Student: A loop phenylalanine stands out in this site on eukaryotic translation initiation factor 6. How does the minibinder meet it?

Target: MAVRASFENNNELGCFAKLTNAYCLVAIGGSENFYSVFEGELFGTIPVVHASIAGCRIIGRMCVGNRHGLLVPSSTTDQELQHIRNSLPDSVRIQRVEERLSALGNVTTCNDYVALVHPDLDRETEEILADVLKVEVFRQTVADQVLVGSYCVFSNQGGIVHPKTSIEDQDELSSLLQVPLVAGTVNRGSEVIGAGMVVNDWCAFCGLDTTSTELSVIESIFKLNEAQPSTIATNMRDSLIDSLA

Starting binder: SPSKREREFARYVIERMSDEDIVLMVEFMQKYFKELMKEVKKVPEEEEEEVTAKFLDKVFEIMKELMGEDKAKAFIVVFEIRFRRSMKQIKASQ

Predicted structure:
């Protein structure tokens, strides 16, 4: 299901949240309405962790992760890291990374199998991504833009790329990612999709300005309304049991 | 707070529930989380515990009718644990 939310009147939910199939991080300092939307939609499925990274609330641009792991900048405090560690499943590896280019969430993006990265990403960062997130890493652009985490969002089911991405480039990216792609927008025509929304295999969050057409595209391409009862139920059962430890 | 014995019982029930009942339980947990959040926002912080307890009593009776007593007990144990963690995080974030 795709739902609309706002972080203190800011529609760029990809800046204030990081959503995976195993956990969700949300920024501290938001309103109860913001937290009610995330907690309400994810309650009983995956943990929702309220966090900051290096004292900053733009956690979605500060980190990159999937069900296997989470990479945070080296400036993440020990207190922030311990809080995140204590809140996430033991199976999620958490590691600090020093990347010189830009915020991790802008220069990288991934699902559980594949990462796209800035062409000039440090080789060490590429190796850590592959090891911790268990992904195959591809150096790419999206619509000739190097900040792939800003202009592309994908799950294990589908993805959205910058609207100026050529059909040829969409086909190539779809082949690398092994998911269907669509060129599109969020938040009423924004091309900065990675900053505008977060998604996993069954849920998406986007800003309040997102149109009904944009929501329909998101629900369709990410297959958010398709039933997978046995897989979903197994994850839900495990999550409920984990609460009881 | 749920006791160790109550948590062990809830685990026993949840492990043996059908997939369909697990999905239904989580759907109701999400519904009642949203409703309880609305109720606690209406009152001062010192009254939140009483409002929560009364709400859980009502939800227990509803869930007992829908899924039976054992599943309703398991529901309340998990729901209370998760709700209190969420509230603690929300307050710490502000």
């Amino acid at each position: 299901m795709a739902v609309r939310a706002s972080f203190e009147n800011n529609n760029e939910l990809g800046c204030f949240a990081k959503l995976t199939n195993a956990y969700c991080l949300v920024a501290i300092g938001g309103s109860e309405n913001f937290y009610s939307v995330f907690e309400g939609e994810l309650f009983g499925t995956i943990p929702v962790v309220h966090a900051s990274i290096a004292g900053c609330r733009i956690i979605g641009r500060m980190c990159v992760g999937n069900r296997h792991g989470l990479l945070v900048p080296s400036s993440t405090t020990d207190q922030e890291l311990q809080h995140i560690r204590n809140s996430l499943p033991d199976s999620v590896r958490i590691q600090r990374v020093e990347e010189r280019l830009s915020a991790l969430g802008n220069v990288t993006t991934c699902n559980d199998y594949v990462a796209l990265v800035h062409p000039d990403l440090d080789r060490e960062t590429e190796e850590i991504l592959a090891d911790v997130l268990k992904v195959e890493v591809f150096r790419q652009t999206v619509a000739d833009q190097v900040l792939v985490g800003s202009y592309c969002v994908f799950s294990n089911q589908g993805g959205i790329v910058h609207p100026k991405t050529s059909i040829e480039d969409q086909d190539e990216l779809s082949s690398l990612l092994q998911v269907p792609l669509v060129a599109g927008t969020v938040n009423r025509g924004s091309e900065v999709i990675g900053a505008g929304m977060v998604v996993n295999d069954w849920c998406a969050f986007c800003g309040l300005d997102t149109t009904s057409t944009e929501l329909s595209v998101i629900e369709s391409i990410f297959k958010l309304n398709e039933a997978q009862p046995s897989t979903i139920a197994t994850n839900m059962r495990d999550s409920l049991i984990d609460s009881l430890a | 707070s749920p006791s160790k014995r109550e948590r062990e019982f809830a685990r026993y029930v949840i492990e043996r529930m059908s997939d369909e009942d697990i999905v239904l339980m989580v759907e109701f947990m999400q519904k009642y989380f949203k409703e309880l959040m609305k109720e606690v926002k209406k009152v001062p912080e010192e009254e939140e515990e009483e409002v929560t307890a009364k709400f859980l009593d009502k939800v227990f009776e509803i869930m007992k009718e829908l899924m039976g007593e054992d599943k309703a007990k398991a529901f309340i144990v998990v729901f209370e644990i998760r709700f209190r963690r969420s509230m603690k995080q929300i307050k710490a974030s502000q």

Tutor: Binder helices 2 and 4 surround that residue, the target's F43, while helices 1 and 2 meet the target helix bearing R237 and L240. Every structure and outcome here is computed rather than measured.

Student: Binder helix 2 has K34 pairing with target E41 and touching G40, and M37 grazing target S36. What about K to H at position 34 and M to H at position 37?

Tutor: That design is a far poorer predicted binder. H34 keeps target G40 and H37 reaches target E32, but the salt bridge disappears. Mostly neutral histidine probably substitutes badly for lysine, though either replacement could contribute.

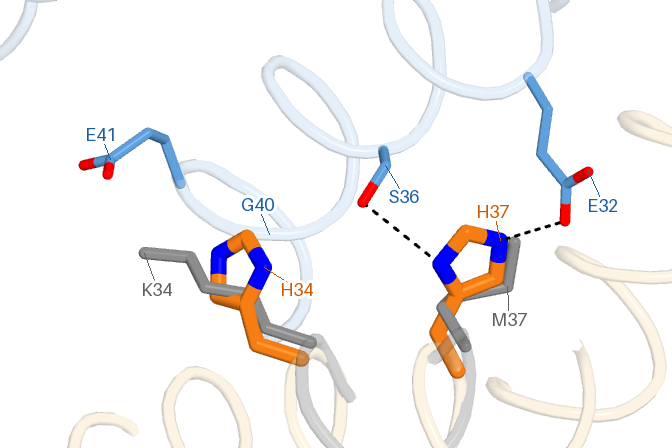
Histidines at 34 and 37 near target E32, S36, G40 and E41, with old side chains gray, new ones orange and target residues blue. Each close-up shows one of several predicted models, with close polar atoms joined by dashes; the text follows the consensus of the predictions, so the two can differ.

Student: And V to L at position 26 with Q to H at position 94? V26 touches target G44, M236 and L240; terminal Q94 skims target G30 through E32.

Tutor: Predicted binding is poorer. L26 keeps the same partners and H94 has no steady one. Binder Q30 loses a backbone contact with target F43, so the larger leucine may displace helix 2.

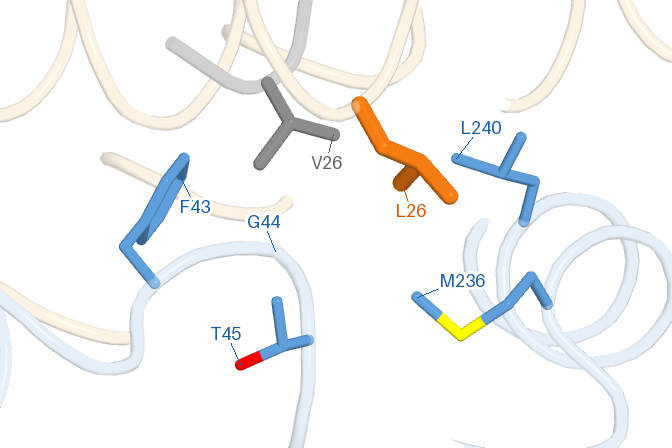
V to L at position 26, beside target G44, M236 and L240.

Student: In helix 4, R82 lies against target F43 and hydrogen-bonds to S239 and S243. What does R to M at position 82 do?

Tutor: It makes a better predicted binder, now the current lead. M82 rests on target F43 and S243 without the hydrogen bonds. A flexible nonpolar chain probably suits this spot because burying arginine's charge is costly.

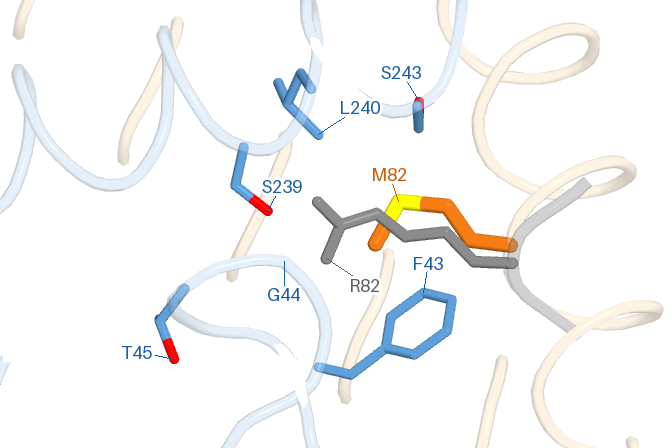
R to M at position 82, beside target F43, S239 and S243.

Student: Next come A to Y at position 10, in helix 1, and V to T at position 78, in helix 4. Both old residues touch target L244, and V78 also reaches L240.

Tutor: The pair is a better predicted binder and becomes the current lead. Both new residues touch target L244, and binder I81 gains target S243. Tyrosine may cover the leucine more fully, but its effect isn't isolated.

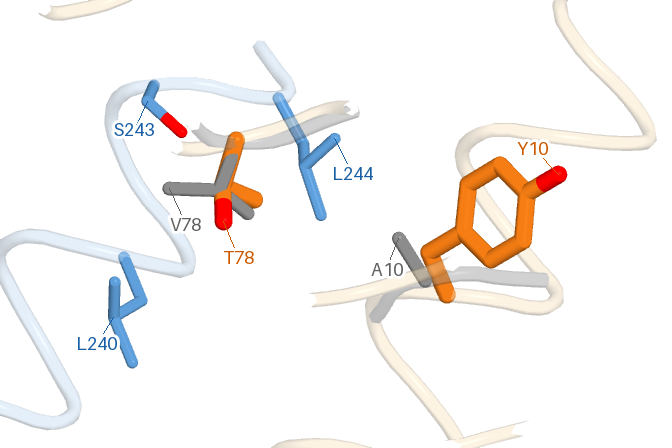
Replacements Y10 and T78 near target L240, S243 and L244.

Student: What about I to E at position 22 and S to H at position 93? I22 lies on target M236 and R237; S93 touches target Y35 and hydrogen-bonds to G29 and H50.

Tutor: This is a much poorer predicted binder. E22 forms a salt bridge with target R237 but leaves M236, and H93 retains only target H50. Binder I14 and M17 lose their backbone bonds to R237, suggesting the new charge pair disrupts an existing arrangement.

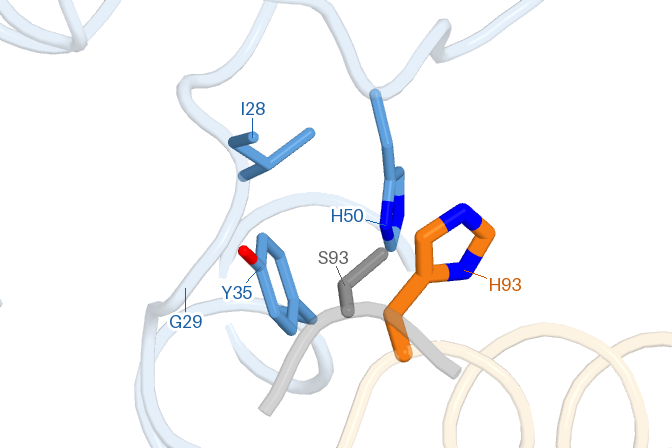
S to H at position 93, beside target G29, Y35 and H50.

Student: Consider M to W at position 17, V to Y at position 26 and S to R at position 86. M17's loop backbone bonds to target R237, V26 nestles against target G44, M236 and L240, and S86 bonds to target E39.

Tutor: Predicted binding is far poorer, with no reliable placement to read contacts from. Three larger side chains may simply crowd the interface.

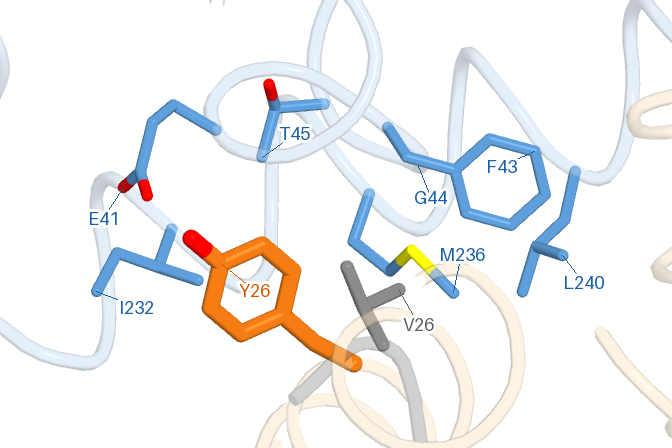
V to Y at position 26, with target G44, M236 and L240.

Student: And M to P at position 82, where methionine rests on target F43 and S243?

Tutor: A far poorer predicted binder results, and its position on the target is uncertain. Proline lacks the backbone hydrogen a helix needs, so it probably distorts helix 4.

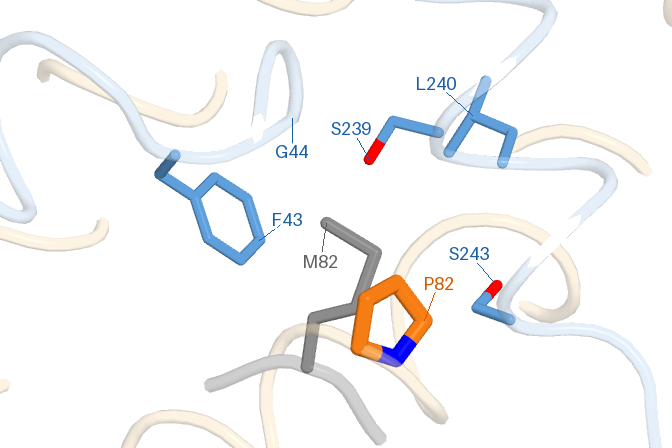
M to P at position 82, with target F43, L240 and S243.

Student: What of I to M at position 14, F to Y at position 83 and Q to D at position 89? I14 contacts target R237, L240 and I241, F83 grazes target F43, and Q89 bonds to the target backbone at V48 and H50.

Tutor: Together they give a poorer predicted binder. M14 and Y83 keep similar contacts, while D89 touches target H50 without those bonds. Aspartate's shorter reach may contribute.

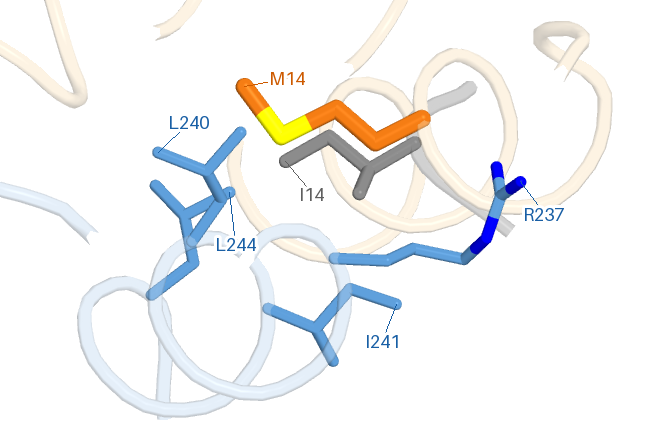
I to M at position 14, beside target R237, L240 and I241.

Student: Then I to T at position 22, T to V at position 78 and M to L at position 82? On the target, the first touches M236 and R237, the second L244, and the third F43 and S243.

Tutor: It is a poorer predicted binder than the current lead. Those contacts persist, and T22 gains a hydrogen bond to target R237 while binder I14 loses its own. That trade may be unfavorable, but the cause isn't isolated.

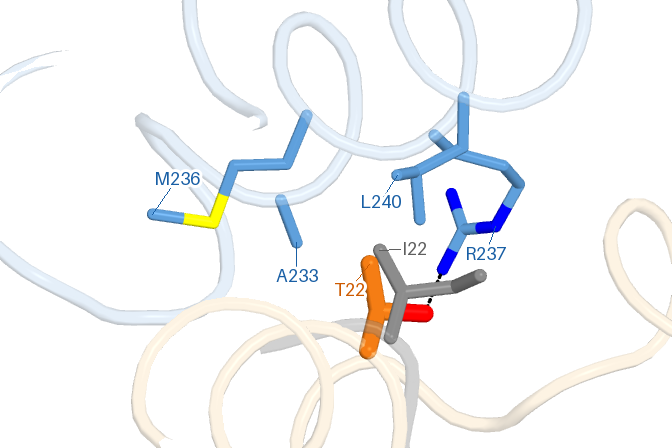
I to T at position 22, beside target M236 and R237.

Student: Binder F83 only brushes target F43. What happens with F to P at position 83?

Tutor: Predicted binding is much poorer, although P83 settles against F43. The contacts don't explain that; proline probably disturbs helix 4.

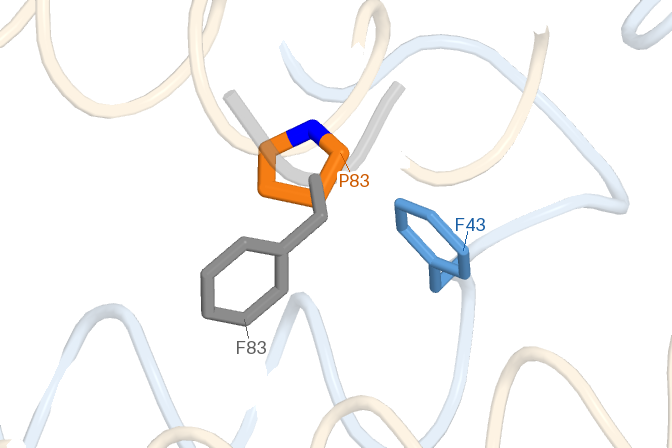
F to P at position 83, beside target F43.

Student: How about D to W at position 19, Q to D at position 89 and I to Y at position 90? D19 touches target A233 and pairs with R237, Q89 bonds to target V48 and H50, and I90 touches target E32 and Y35.

Tutor: That makes a far poorer predicted binder. D89 bonds to target H50 and H83, and Y90 to target E32's backbone, but W19 loses the salt bridge, and binder Y10 and T78 leave target L244. These losses plausibly outweigh the new bonds.

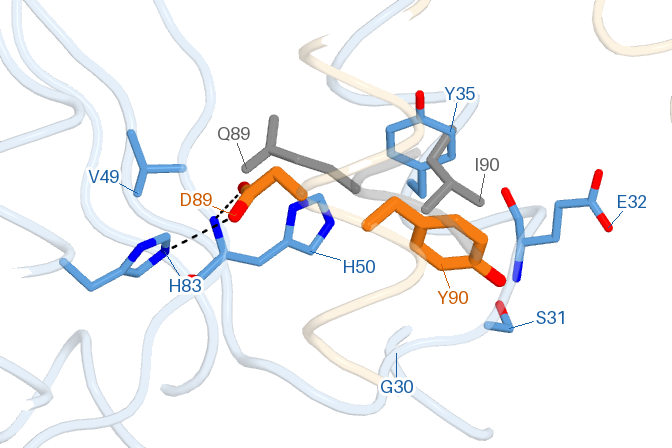
Replacements D89 and Y90 near target E32, Y35, H50 and H83.

Student: Take L to E at position 24, S to V at position 86 and Q to R at position 89. L24 has no steady target partner, S86 bonds to target E39, and Q89 to target V48 and H50.

Tutor: This design is a better predicted binder and becomes the current lead. V86 lies against target E39 and F43, R89 forms a salt bridge with E39 while touching H50, and E24 stays off the interface. Nonpolar cover and charge pairing may both help.

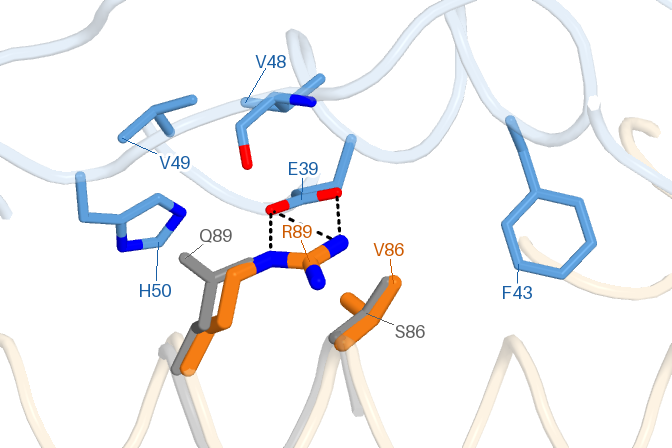
Replacements V86 and R89 near target E39, F43 and H50.

Student: What about I to M at position 14 with R to G at position 85? I14 contacts target R237, L240 and I241; R85 skims target D242 and S243.

Tutor: The result is a poorer predicted binder. M14 keeps its partners, G85 has no steady one, and binder M82 loses target L240. Glycine may loosen the helix, or methionine may fit less well.

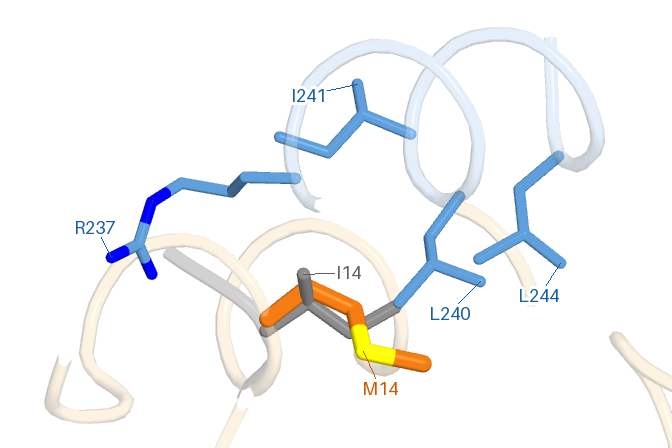
I to M at position 14, among target R237, L240, I241 and L244.

Student: And M to R at position 37 with S to K at position 93? M37 touches target E32, and S93 meets target G29, Y35 and H50.

Tutor: Predicted binding is about the same, so the current lead stays. R37 bonds to target S36, while K93 makes no lasting contact. Either the changes offset each other or serine's contacts matter little.

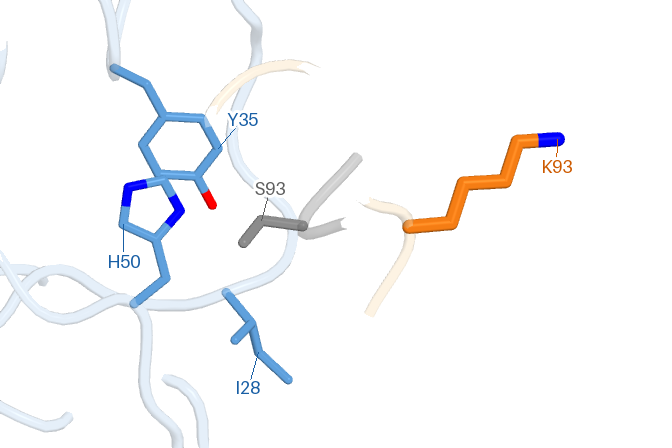
S to K at position 93, with target I28, Y35 and H50.

Student: Next are I to L at position 81 and V to A at position 86. I81 touches target S243, and V86 target E39 and F43.

Tutor: This is a comparable predicted binder, and it isn't carried forward. Both new residues barely reach the target, but binder R85 picks up target S243 and binder I90 target E39, perhaps compensating.

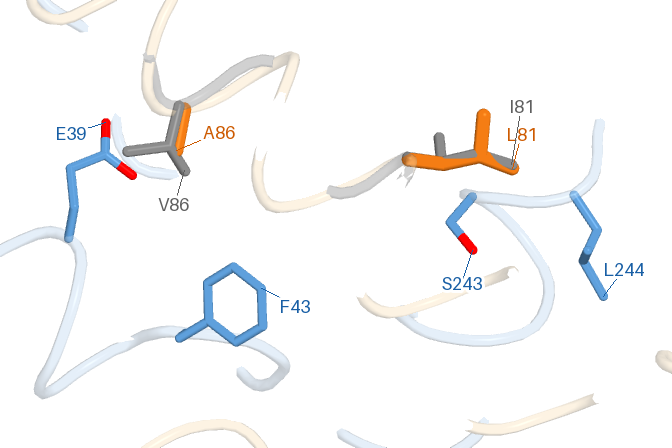
Replacements L81 and A86 near target E39, F43 and S243.

Student: What does V to A at position 77 do, where valine grazes target L244?

Tutor: Predicted binding hardly moves, and the current lead stands. A77 has no steady target contact, which suggests a peripheral position.

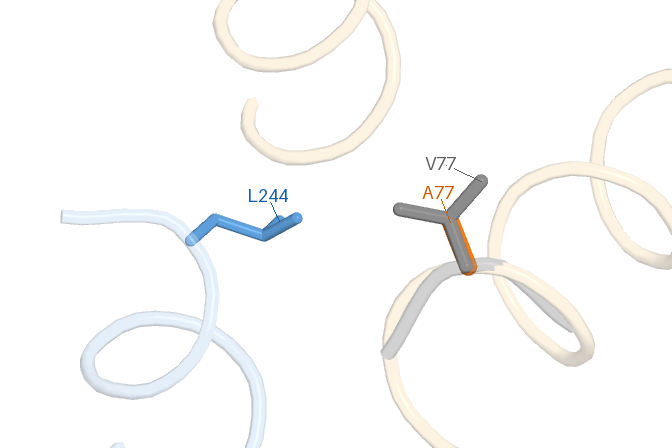
V to A at position 77, near target L244.

Student: And I to V at position 22 with V to A at position 86? I22 touches target M236 and R237, and V86 target E39 and F43.

Tutor: It is a similar predicted binder and isn't kept. V22 retains both partners, while A86 only grazes target E39. Smaller nonpolar residues seem tolerated at both positions.

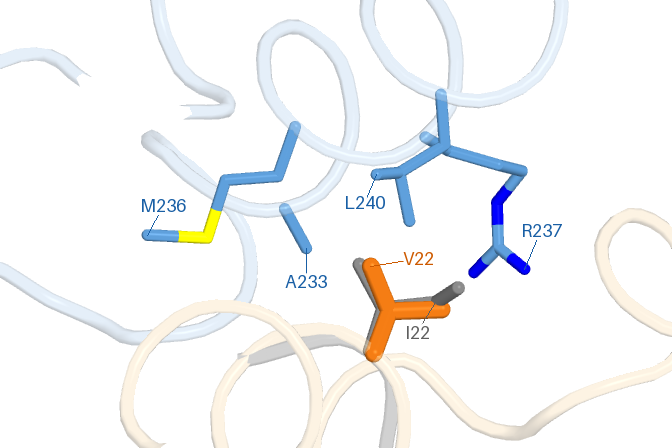
I to V at position 22, beside target M236 and R237.

Student: Which design is best overall?

Tutor: The one carrying Y10, E24, T78, M82, V86 and R89. It is a far better predicted binder than the start, with a confidently modelled interface.

Final binder: SPSKREREFYRYVIERMSDEDIVEMVEFMQKYFKELMKEVKKVPEEEEEEVTAKFLDKVFEIMKELMGEDKAKAFIVTFEIMFRRVMKRIKASQ

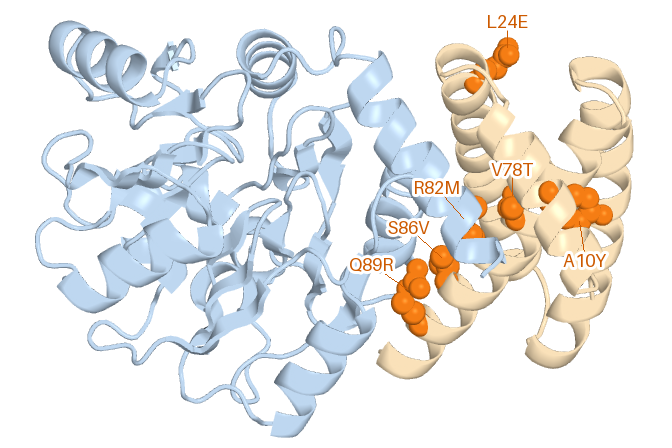
The final complex, with the target pale blue, the binder pale orange and side chains that differ from the start as orange spheres.

Student: What does this target want from a binder?

Tutor: The predictions favor nonpolar cover over target F43, M236 and L240, supplied by binder I14, I22, V26, M29, F33, F79 and M82. Methionine over arginine at 82 is the only gain isolated. Binder Y10 and T78 are favored together beside target L244.

Around that core, the favored designs pair binder D19 with target R237, binder K34 with target E41, and binder R89 with target E39. Binder positions 77 and 86 tolerate alanine, and 22 tolerates valine.

The predictions disfavor proline at binder positions 82 and 83. Less certainly, since these came with other replacements, they disfavor polar residues at 22, larger ones at 26, methionine at 14, aspartate at 89, and losing the salt bridges at 19 and 34.